The binder covers a patch of a Bacillus PemK domain protein made up of a helical face, a short strand and the neighbouring loops. A tryptophan and a few valines lie there among acidic and other polar side chains. The binder is a nanobody, numbered sequentially along its chain rather than by an antibody scheme.

Target sequence: MSNHSKGDIWMYHDPDSGKRRPGIIVGYSGPNEFDVTIAKLSSQPPRTKFDLVLENWKEIELIKPSIVRTNKLYTINANRLIFKVGKIEGEQLKWITDSVVNYIIGESH

Starting nanobody: QVQLQESGGGLVQAGGSLRLSCAASERTISDYAVGWFRQGPGKEREFAAAITQNVGSTYYADSVKGRFTISRDNDKNTVYLQMNSLKPDDTAVYYCAANKPRRLRDLYRPGGYGYWGQGTQVTVSS

The predicted pose of the binder on its target:
């Protein structure tokens, strides 16, 4: 049912810019949902506490050192996913998803 | 700017337990990742446990997993290290440290932390 999973890194069509961009899947509601939530990747230096450095970027076949902007979340239809670049698992995925949760529940109220 | 003070060290027999405290002042401890490091006789400082800012996910060195538990009490602005089933190899000066890391590996490394306590001695007798 799902040909993508949490922790996957995909190139996707960014609906706001129309450009192809890499992102990491941080959520989806289940096998009957066609939407995924992704966090943007960037090759720029970290700017905020929510910008996390991806270790092992070469092993997951990224061209450049990259960060995850865990506060830059998009929910998109999975048909905007173009191809899988790689996958993050284990403690690094836990690290990233905790930062997403911290963004949502922290300082906002 | 965060200031850290460890306490709770002492002498204990093998198999016993101790709870270390890392009390923070000048800043709110939950805004930081906090790690416990230890330095045994003739050894380099090594990672034991960490708790992340806000959500408070916990991470452990393999050598202490299952025996040590890190926790945080936001009301007391304090991070704890509960150490159970202590072994003579756990003898060390224990330091708490704080930072706001962007890399997972910086949780595990002394160089990933910018603020340190003075240390508290734990001695486990056989």
């Amino acid at each position: 049912m799902s040909n993508h999973s949490k922790g996957d890194i995909w190139m996707y069509h960014d609906p706001d810019s129309g450009k192809r961009r890499p992102g990491i899947i941080v959520g989806y509601s289940g096998p009957n949902e066609f939407d995924v939530t992704i966090a943007k990747l960037s090759s720029q230096p970290p700017r905020t506490k929510f910008d996390l450095v991806l270790e092992n970027w070469k092993e997951i076949e990224l061209i450049k050192p990259s960060i995850v902007r865990t506060n830059k979340l998009y929910t998109i239809n999975a048909n905007r996913l173009i191809f899988k670049v790689g996958k993050i698992e284990g403690e690094q995925l836990k690290w990233i998803t905790d930062s997403v949760v911290n963004y949502i529940i922290g300082e906002s109220h | 700017q965060v200031q850290l003070q460890e306490s709770g060290g002492g002498l204990v027999q093998a198999g016993g337990s101790l709870r270390l405290s890392c009390a923070a002042s000048e800043r709110t401890i939950s805004d930081y990742a906090v790690g416990w490091f230890r330095q045994g006789p003739g050894k380099e400082r090594e990672f034991a446990a960490a708790i992340t800012q806000n959500v408070g996910s916990t991470y452990y060195a393999d050598s202490v997993k299952g025996r040590f538990t890190i926790s945080r009490d936001n009301d007391k602005n304090t991070v704890y290290l509960q150490m159970n089933s202590l072994k003579p190899d756990d003898t060390a000066v224990y330091y708490c440290a704080a930072n706001k890391p962007r890399r997972l590996r910086d949780l595990y490394r002394p160089g990933g932390y910018g603020y340190w306590g003075q240390g508290t001695q734990v001695t486990v007798s056989s």

Every structure and every verdict on binding here comes from computation, not measurement.

At the start, the nanobody's CDR2 loop lies along the target helix from Glu91 to Asn102. Its CDR3 loop meets the target's Trp95, Glu91 and Glu55 and pairs with the strand at Val53. Each round edits the parent, meaning the best design so far, and all edited positions belong to the binder.

## Round 1: position 54

Is Asn54→Phe an upgrade over the parent for predicted binding?

Result: No, it's a sideways move. In CDR2, Asn54 only grazes the target's Asn102, whereas the phenylalanine ring rests against target Glu107. The binder's Asp31 also stops sitting close to that like-charged glutamate. Both changes look helpful, but neither yields a clear gain, and the parent stays.

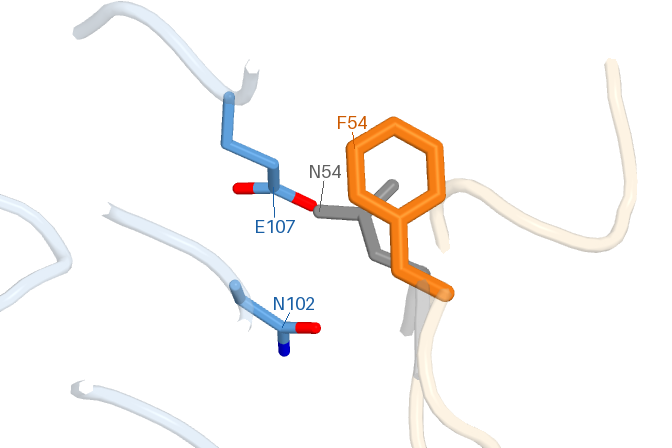
Asn54→Phe beside target Asn102 and Glu107, with the old side chain gray, the new one orange and target residues blue. Throughout, dashed lines are the polar contacts of just the one model drawn; the text follows the consensus of the predictions, so the two can differ.

## Round 2: positions 52 and 103

Would dropping Thr52→Tyr with Arg103→Leu from the panel mean missing a better binder?

Result: No, drop it; predicted binding declines. In the parent, Thr52 in CDR2 lies against the target's Trp95, and Arg103 in CDR3 against its Val53. The variant cannot be placed reliably on the target. A bulky tyrosine may crowd the tryptophan, but either edit could be responsible.

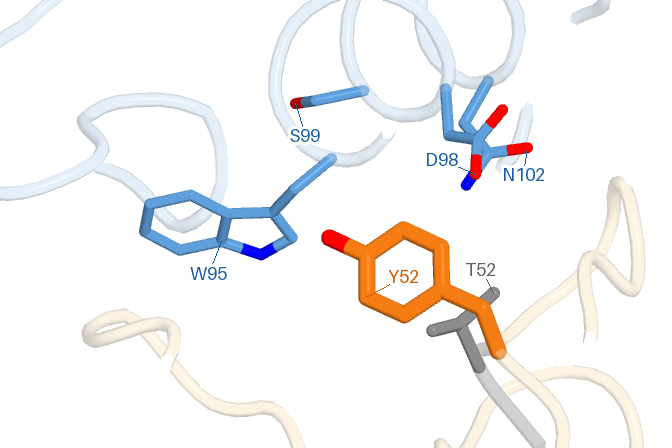
Thr52→Tyr with target Trp95, Asp98, Ser99 and Asn102.

## Round 3: positions 59 and 108

Does predicted binding get worse or better with Tyr59→His plus Tyr108→Phe?

Result: Worse, most likely, so the pair is discarded. The parent's Tyr59 in CDR2 touches target Glu91 and Lys94, while Tyr108 in CDR3 hydrogen-bonds to Glu91. The variant's binding geometry is uncertain. Phenylalanine lacks the hydroxyl for that bond, a plausible cost, though the histidine may contribute too.

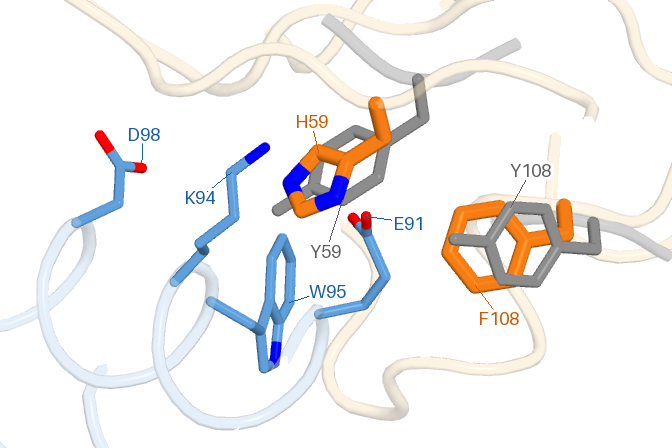
Tyr59→His and Tyr108→Phe with target Glu91, Lys94, Trp95 and Asp98.

## Round 4: positions 54 and 100

Is Asn54→Tyr with Lys100→Gln a predicted upgrade over the parent?

Result: Yes, it's an upgrade, and both edits carry forward. Tyr54 settles against target Asn102 and Glu107, where asparagine only brushed Asn102. Position 100 in CDR3 has no stable target contact as either lysine or glutamine.

The broader contact suggests that tyrosine helps, with a hydroxyl suited to this polar edge. However, phenylalanine gave no gain here, and removing the lysine's charge could also matter, so neither edit earns sole credit.

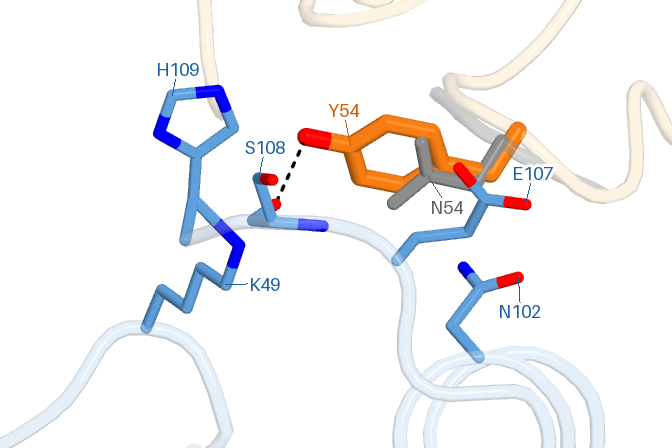
Asn54→Tyr with target Lys49, Asn102, Glu107, Ser108 and His109.

## Round 5: position 52

If Thr52→Ser is left off the panel, is a better binder missed?

Result: No, it is predicted to bind about the same, and threonine stays. Serine lacks the methyl group and only skims target Trp95 and Asp98, where threonine presses on Trp95. That packing appears to contribute little.

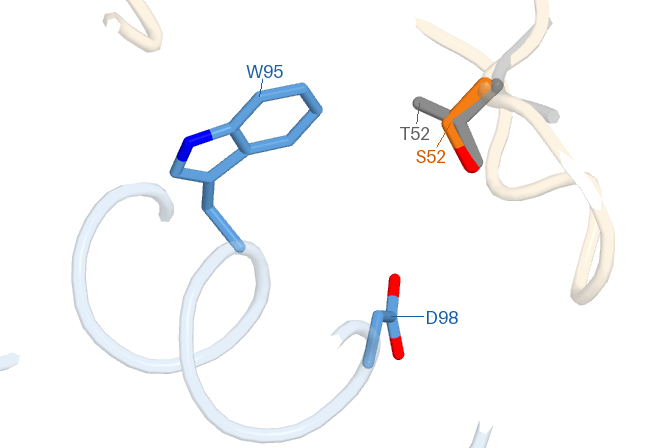
Thr52→Ser beside target Trp95 and Asp98.

## Round 6: position 102

Is binding expected to get worse or better with Arg102→Thr?

Result: Most likely neither, so the parent stands. This CDR3 arginine lies against target Pro46, hydrogen-bonds to the backbone of Thr48 and pairs backbone to backbone with Val53. Threonine keeps only the pairing with Val53. The long, charged side chain therefore seems dispensable, perhaps because immobilizing it costs as much as its contacts return.

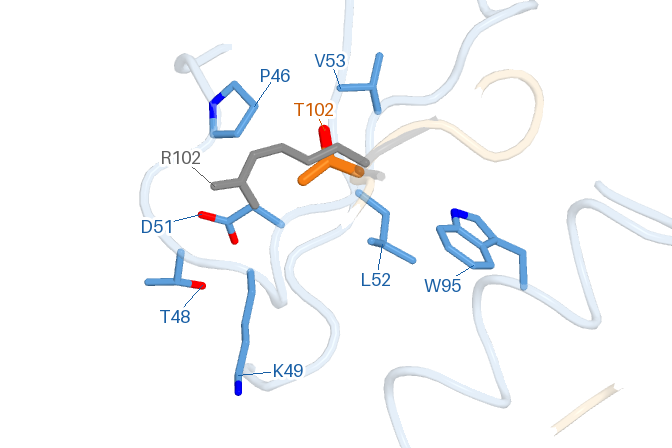
Arg102→Thr with target residues including Pro46, Thr48 and Val53.

## Round 7: position 104

Does Leu104→Phe upgrade the parent's predicted binding?

Result: No, it's a sideways move, and leucine stays. Both side chains nestle against target Glu91, Gln92 and Trp95 from CDR3. With phenylalanine, this position's backbone hydrogen bond to target Glu55 disappears, as does the packing of binder Arg103 on Glu55. Binder Tyr59 gains a hydrogen bond to the backbone of target Trp95. The site seems to accept either hydrophobic residue, with gains and losses roughly cancelling.

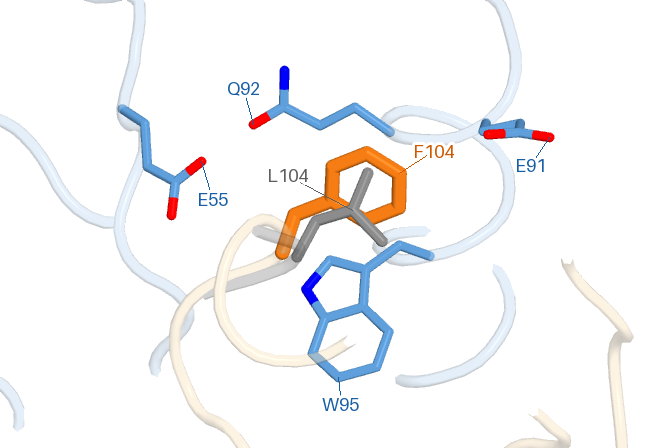
Leu104→Phe with target Glu55, Glu91, Gln92 and Trp95.

## Round 8: position 102

Would dropping Arg102→Asn mean missing a better binder?

Result: Yes, keep it; it is predicted to bind better and becomes the parent. Asparagine retains arginine's contacts with target Pro46, Thr48 and Val53 and adds a hydrogen bond to the backbone of target Asp51. Elsewhere, binder Val55 stops packing against the target's own Asn102.

A short amide can both donate and accept hydrogen bonds, which probably suits this exposed stretch of backbone. Threonine, though also small and polar, makes neither the Thr48 nor the Asp51 bond.

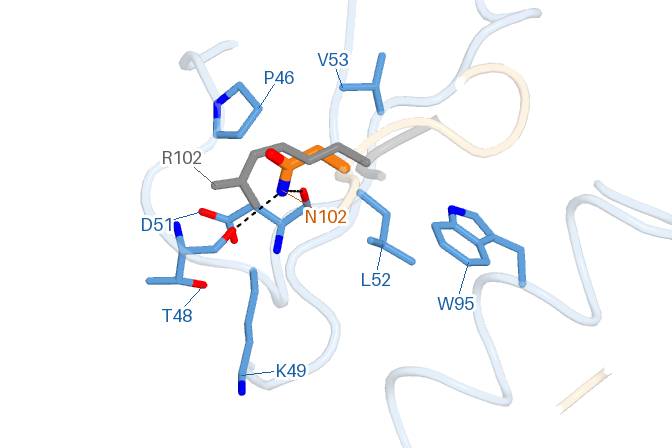
Arg102→Asn with target residues including Pro46, Thr48, Asp51 and Val53.

## Round 9: positions 102 and 107

Which way does predicted binding go with Asn102→Glu plus Leu107→Trp?

Result: Much worse, most likely, and neither edit is kept. In the parent, binder Asn102 bonds to the target backbone, and Leu107 in CDR3 leans on target Trp95. No dependable arrangement emerges for the variant. Glutamate's charged side chain cannot donate hydrogen bonds, and tryptophan may be too large for leucine's space. The two effects cannot be separated.

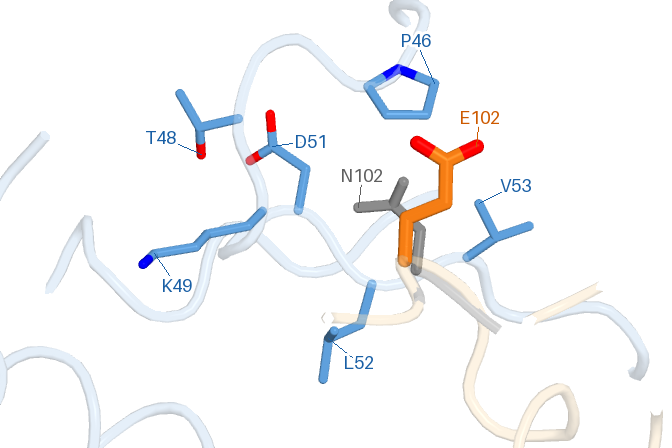
Asn102→Glu with target residues including Pro46, Thr48, Asp51 and Val53.

## Round 10: positions 31 and 108

Is Asp31→Pro with Tyr108→Val an upgrade in predicted binding?

Result: No, it's a steep downgrade, and the parent stays. Asp31 in CDR1 has no consistent target contact, and proline just brushes target Lys49. Val108 loses the tyrosine's hydrogen bond to target Glu91. Binder Val55 also loses its packing on target Val101 and its backbone bond to target Asn102. Losing the Glu91 bond is a likely cause, although proline could also distort CDR1.

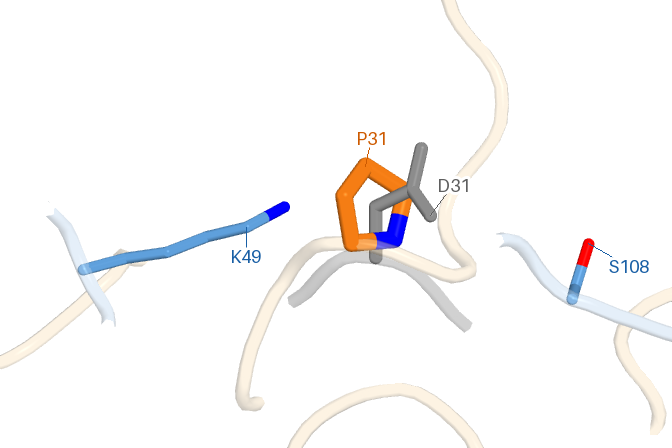
Asp31→Pro near target Lys49 and Ser108.

## Round 11: positions 54 and 101

Would setting aside Tyr54→Ala with Pro101→Asp mean losing a better binder?

Result: No, drop it; predicted binding falls sharply. The parent's Tyr54 lies against target Asn102 and Glu107 and hydrogen-bonds to the Glu107 backbone, while Pro101 in CDR3 rests on target Trp95. The variant has no trustworthy placement. Alanine removes the ring, and aspartate puts a charge where a rigid, nonpolar residue met the tryptophan. Either could be damaging.

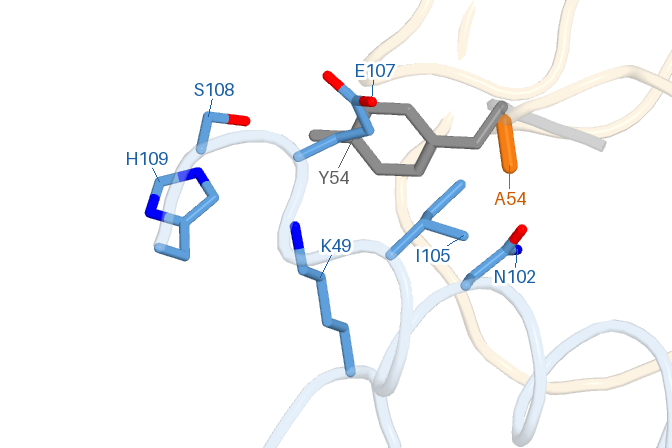
Tyr54→Ala laid onto the earlier design's pose, with target residues including Asn102 and Glu107.

## Round 12: positions 59 and 104

Does modelled binding get worse or better with Tyr59→Lys plus Leu104→Phe?

Result: Most likely neither, so the parent is unchanged. Lys59 replaces tyrosine's packing on target Glu91 with a salt bridge, and Phe104 adds target Gln92 to leucine's current contacts with Glu91 and Trp95. Binder Asp31 gains a salt bridge to target Lys49, and binder Asn102 a bond to that lysine's backbone.

CDR2 gives ground, however: Thr52 leaves target Trp95, Val55 leaves target Val101, and Gln53 loses its backbone bond to target Asn102. These losses may offset the gains.

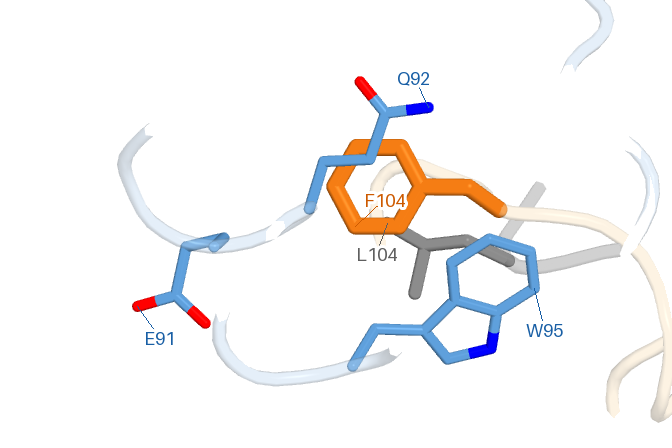
Leu104→Phe with target Glu91, Gln92 and Trp95.

## Round 13: position 105

Is Arg105→Tyr a predicted upgrade over the parent?

Result: No, it's a large downgrade, and arginine stays. This CDR3 residue lies along target Glu55 and forms a salt bridge with it. With tyrosine, the model cannot settle on a convincing complex. Because this is a single edit, the position clearly matters to the prediction, probably because a neutral ring cannot replace the charge pair.

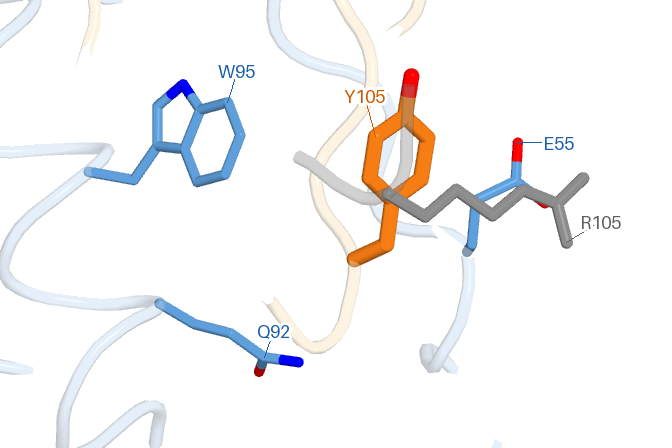
Arg105→Tyr with target Glu55, Gln92 and Trp95.

## Round 14: position 55

If Val55→Asn comes off the panel, does a better binder go with it?

Result: No, drop it; predicted binding declines. Valine in CDR2 fits against target Asp98 and Val101. Asparagine keeps the Val101 contact and the backbone bond to target Asn102 but loses Asp98. New contacts from binder Thr58 and Tyr59 to target Lys94 do not make up the difference. A branched, nonpolar side chain probably suits this part of the helix better than an amide.

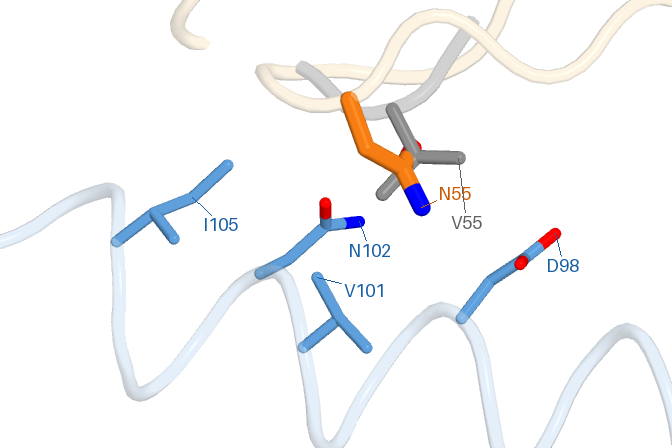
Val55→Asn with target Asp98, Val101, Asn102 and Ile105.

## Round 15: positions 52 and 108

Is binding predicted to get worse or better with Thr52→Ser plus Tyr108→Asp?

Result: Far worse, most likely, and the pair is discarded. The parent's Thr52 touches target Trp95 and its Tyr108 bonds to target Glu91, but the variant's position on the target is unresolved. Serine alone was tolerated in an earlier parent, so suspicion falls on aspartate, which would replace a hydrogen-bond donor with a like charge near Glu91.

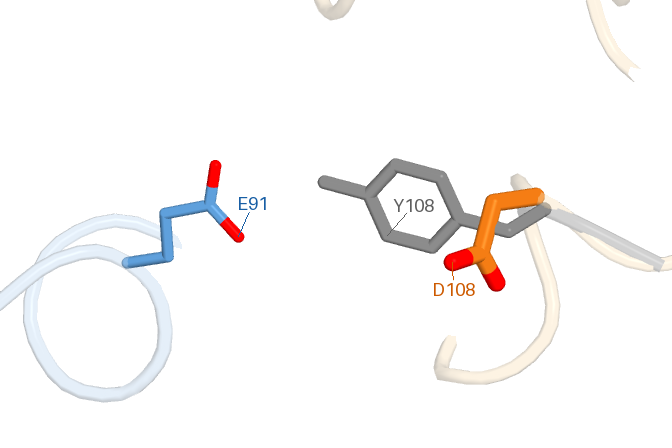
Tyr108→Asp laid onto the earlier design's pose, with target Glu91.

## Round 16: position 59

Is Tyr59→Lys on its own an upgrade for predicted binding?

Result: Yes, it's an upgrade, and it carries forward. Lysine forms a salt bridge with target Glu91, where tyrosine only packed. Binder Tyr108 now packs against Glu91 too, while binder Thr52 slips off target Trp95. Charge pairing is the likely benefit. The same bridge brought no net gain alongside Phe104, perhaps because that variant lost more of its CDR2 contacts.

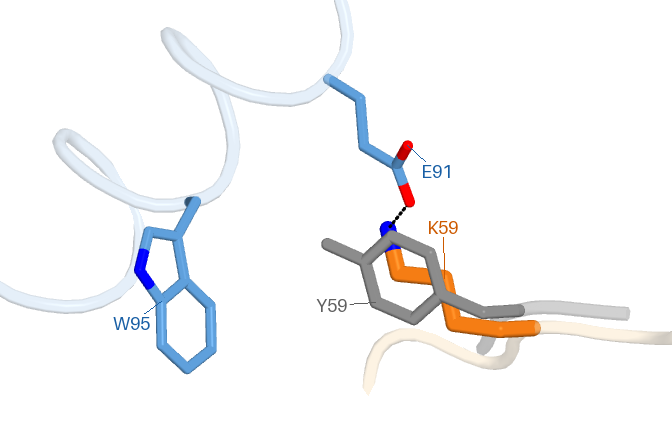
Tyr59→Lys with target Glu91 and Trp95.

## The best design and what the target wants

The best design carries Asn54→Tyr, Tyr59→Lys, Lys100→Gln and Arg102→Asn. It is predicted to bind far better than the starting nanobody, with moderate confidence in the modelled interface.

Final nanobody: QVQLQESGGGLVQAGGSLRLSCAASERTISDYAVGWFRQGPGKEREFAAAITQYVGSTKYADSVKGRFTISRDNDKNTVYLQMNSLKPDDTAVYYCAANQPNRLRDLYRPGGYGYWGQGTQVTVSS

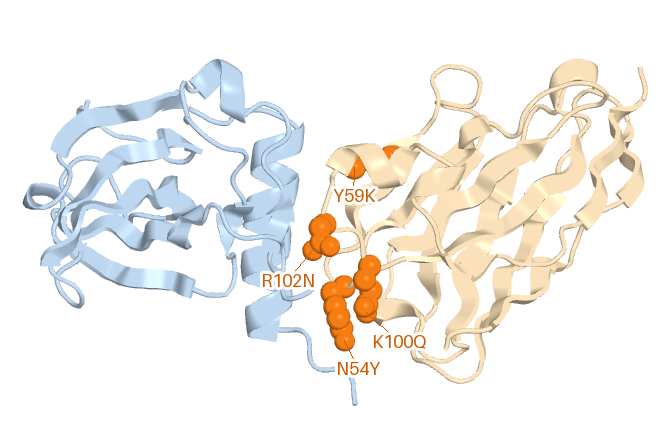
The whole final complex, with the target pale blue, the binder pale orange and the side chains that differ from the start as orange spheres.

The predictions favor complementary partners for the target's glutamates: binder Arg105 for Glu55, and binder Lys59 and Tyr108 for Glu91. Every variant that replaces Tyr108 fares worse, although each includes a second edit.

Around target Trp95, they favor keeping the nonpolar cluster of binder Pro101, Leu104 and Leu107. Phenylalanine at 104 brings no advantage, and position 52 accepts either threonine or serine. Further along the helix, binder Val55 suits target Asp98 and Val101. Binder Tyr54 ends up against target Asn102 and Gly106, and binder Gln100 against target Lys49, though these two edits are only tested together. At the strand, binder position 102 does best as asparagine, bonding to the backbone of target Thr48 and Asp51 while keeping its pairing with Val53.

The clearest things to avoid are tyrosine in place of the binder's Arg105 and asparagine in place of its Val55. On the weaker evidence of paired edits, the predictions also disfavor acidic residues at binder positions 101, 102 and 108, and large aromatic rings at 52 and 107.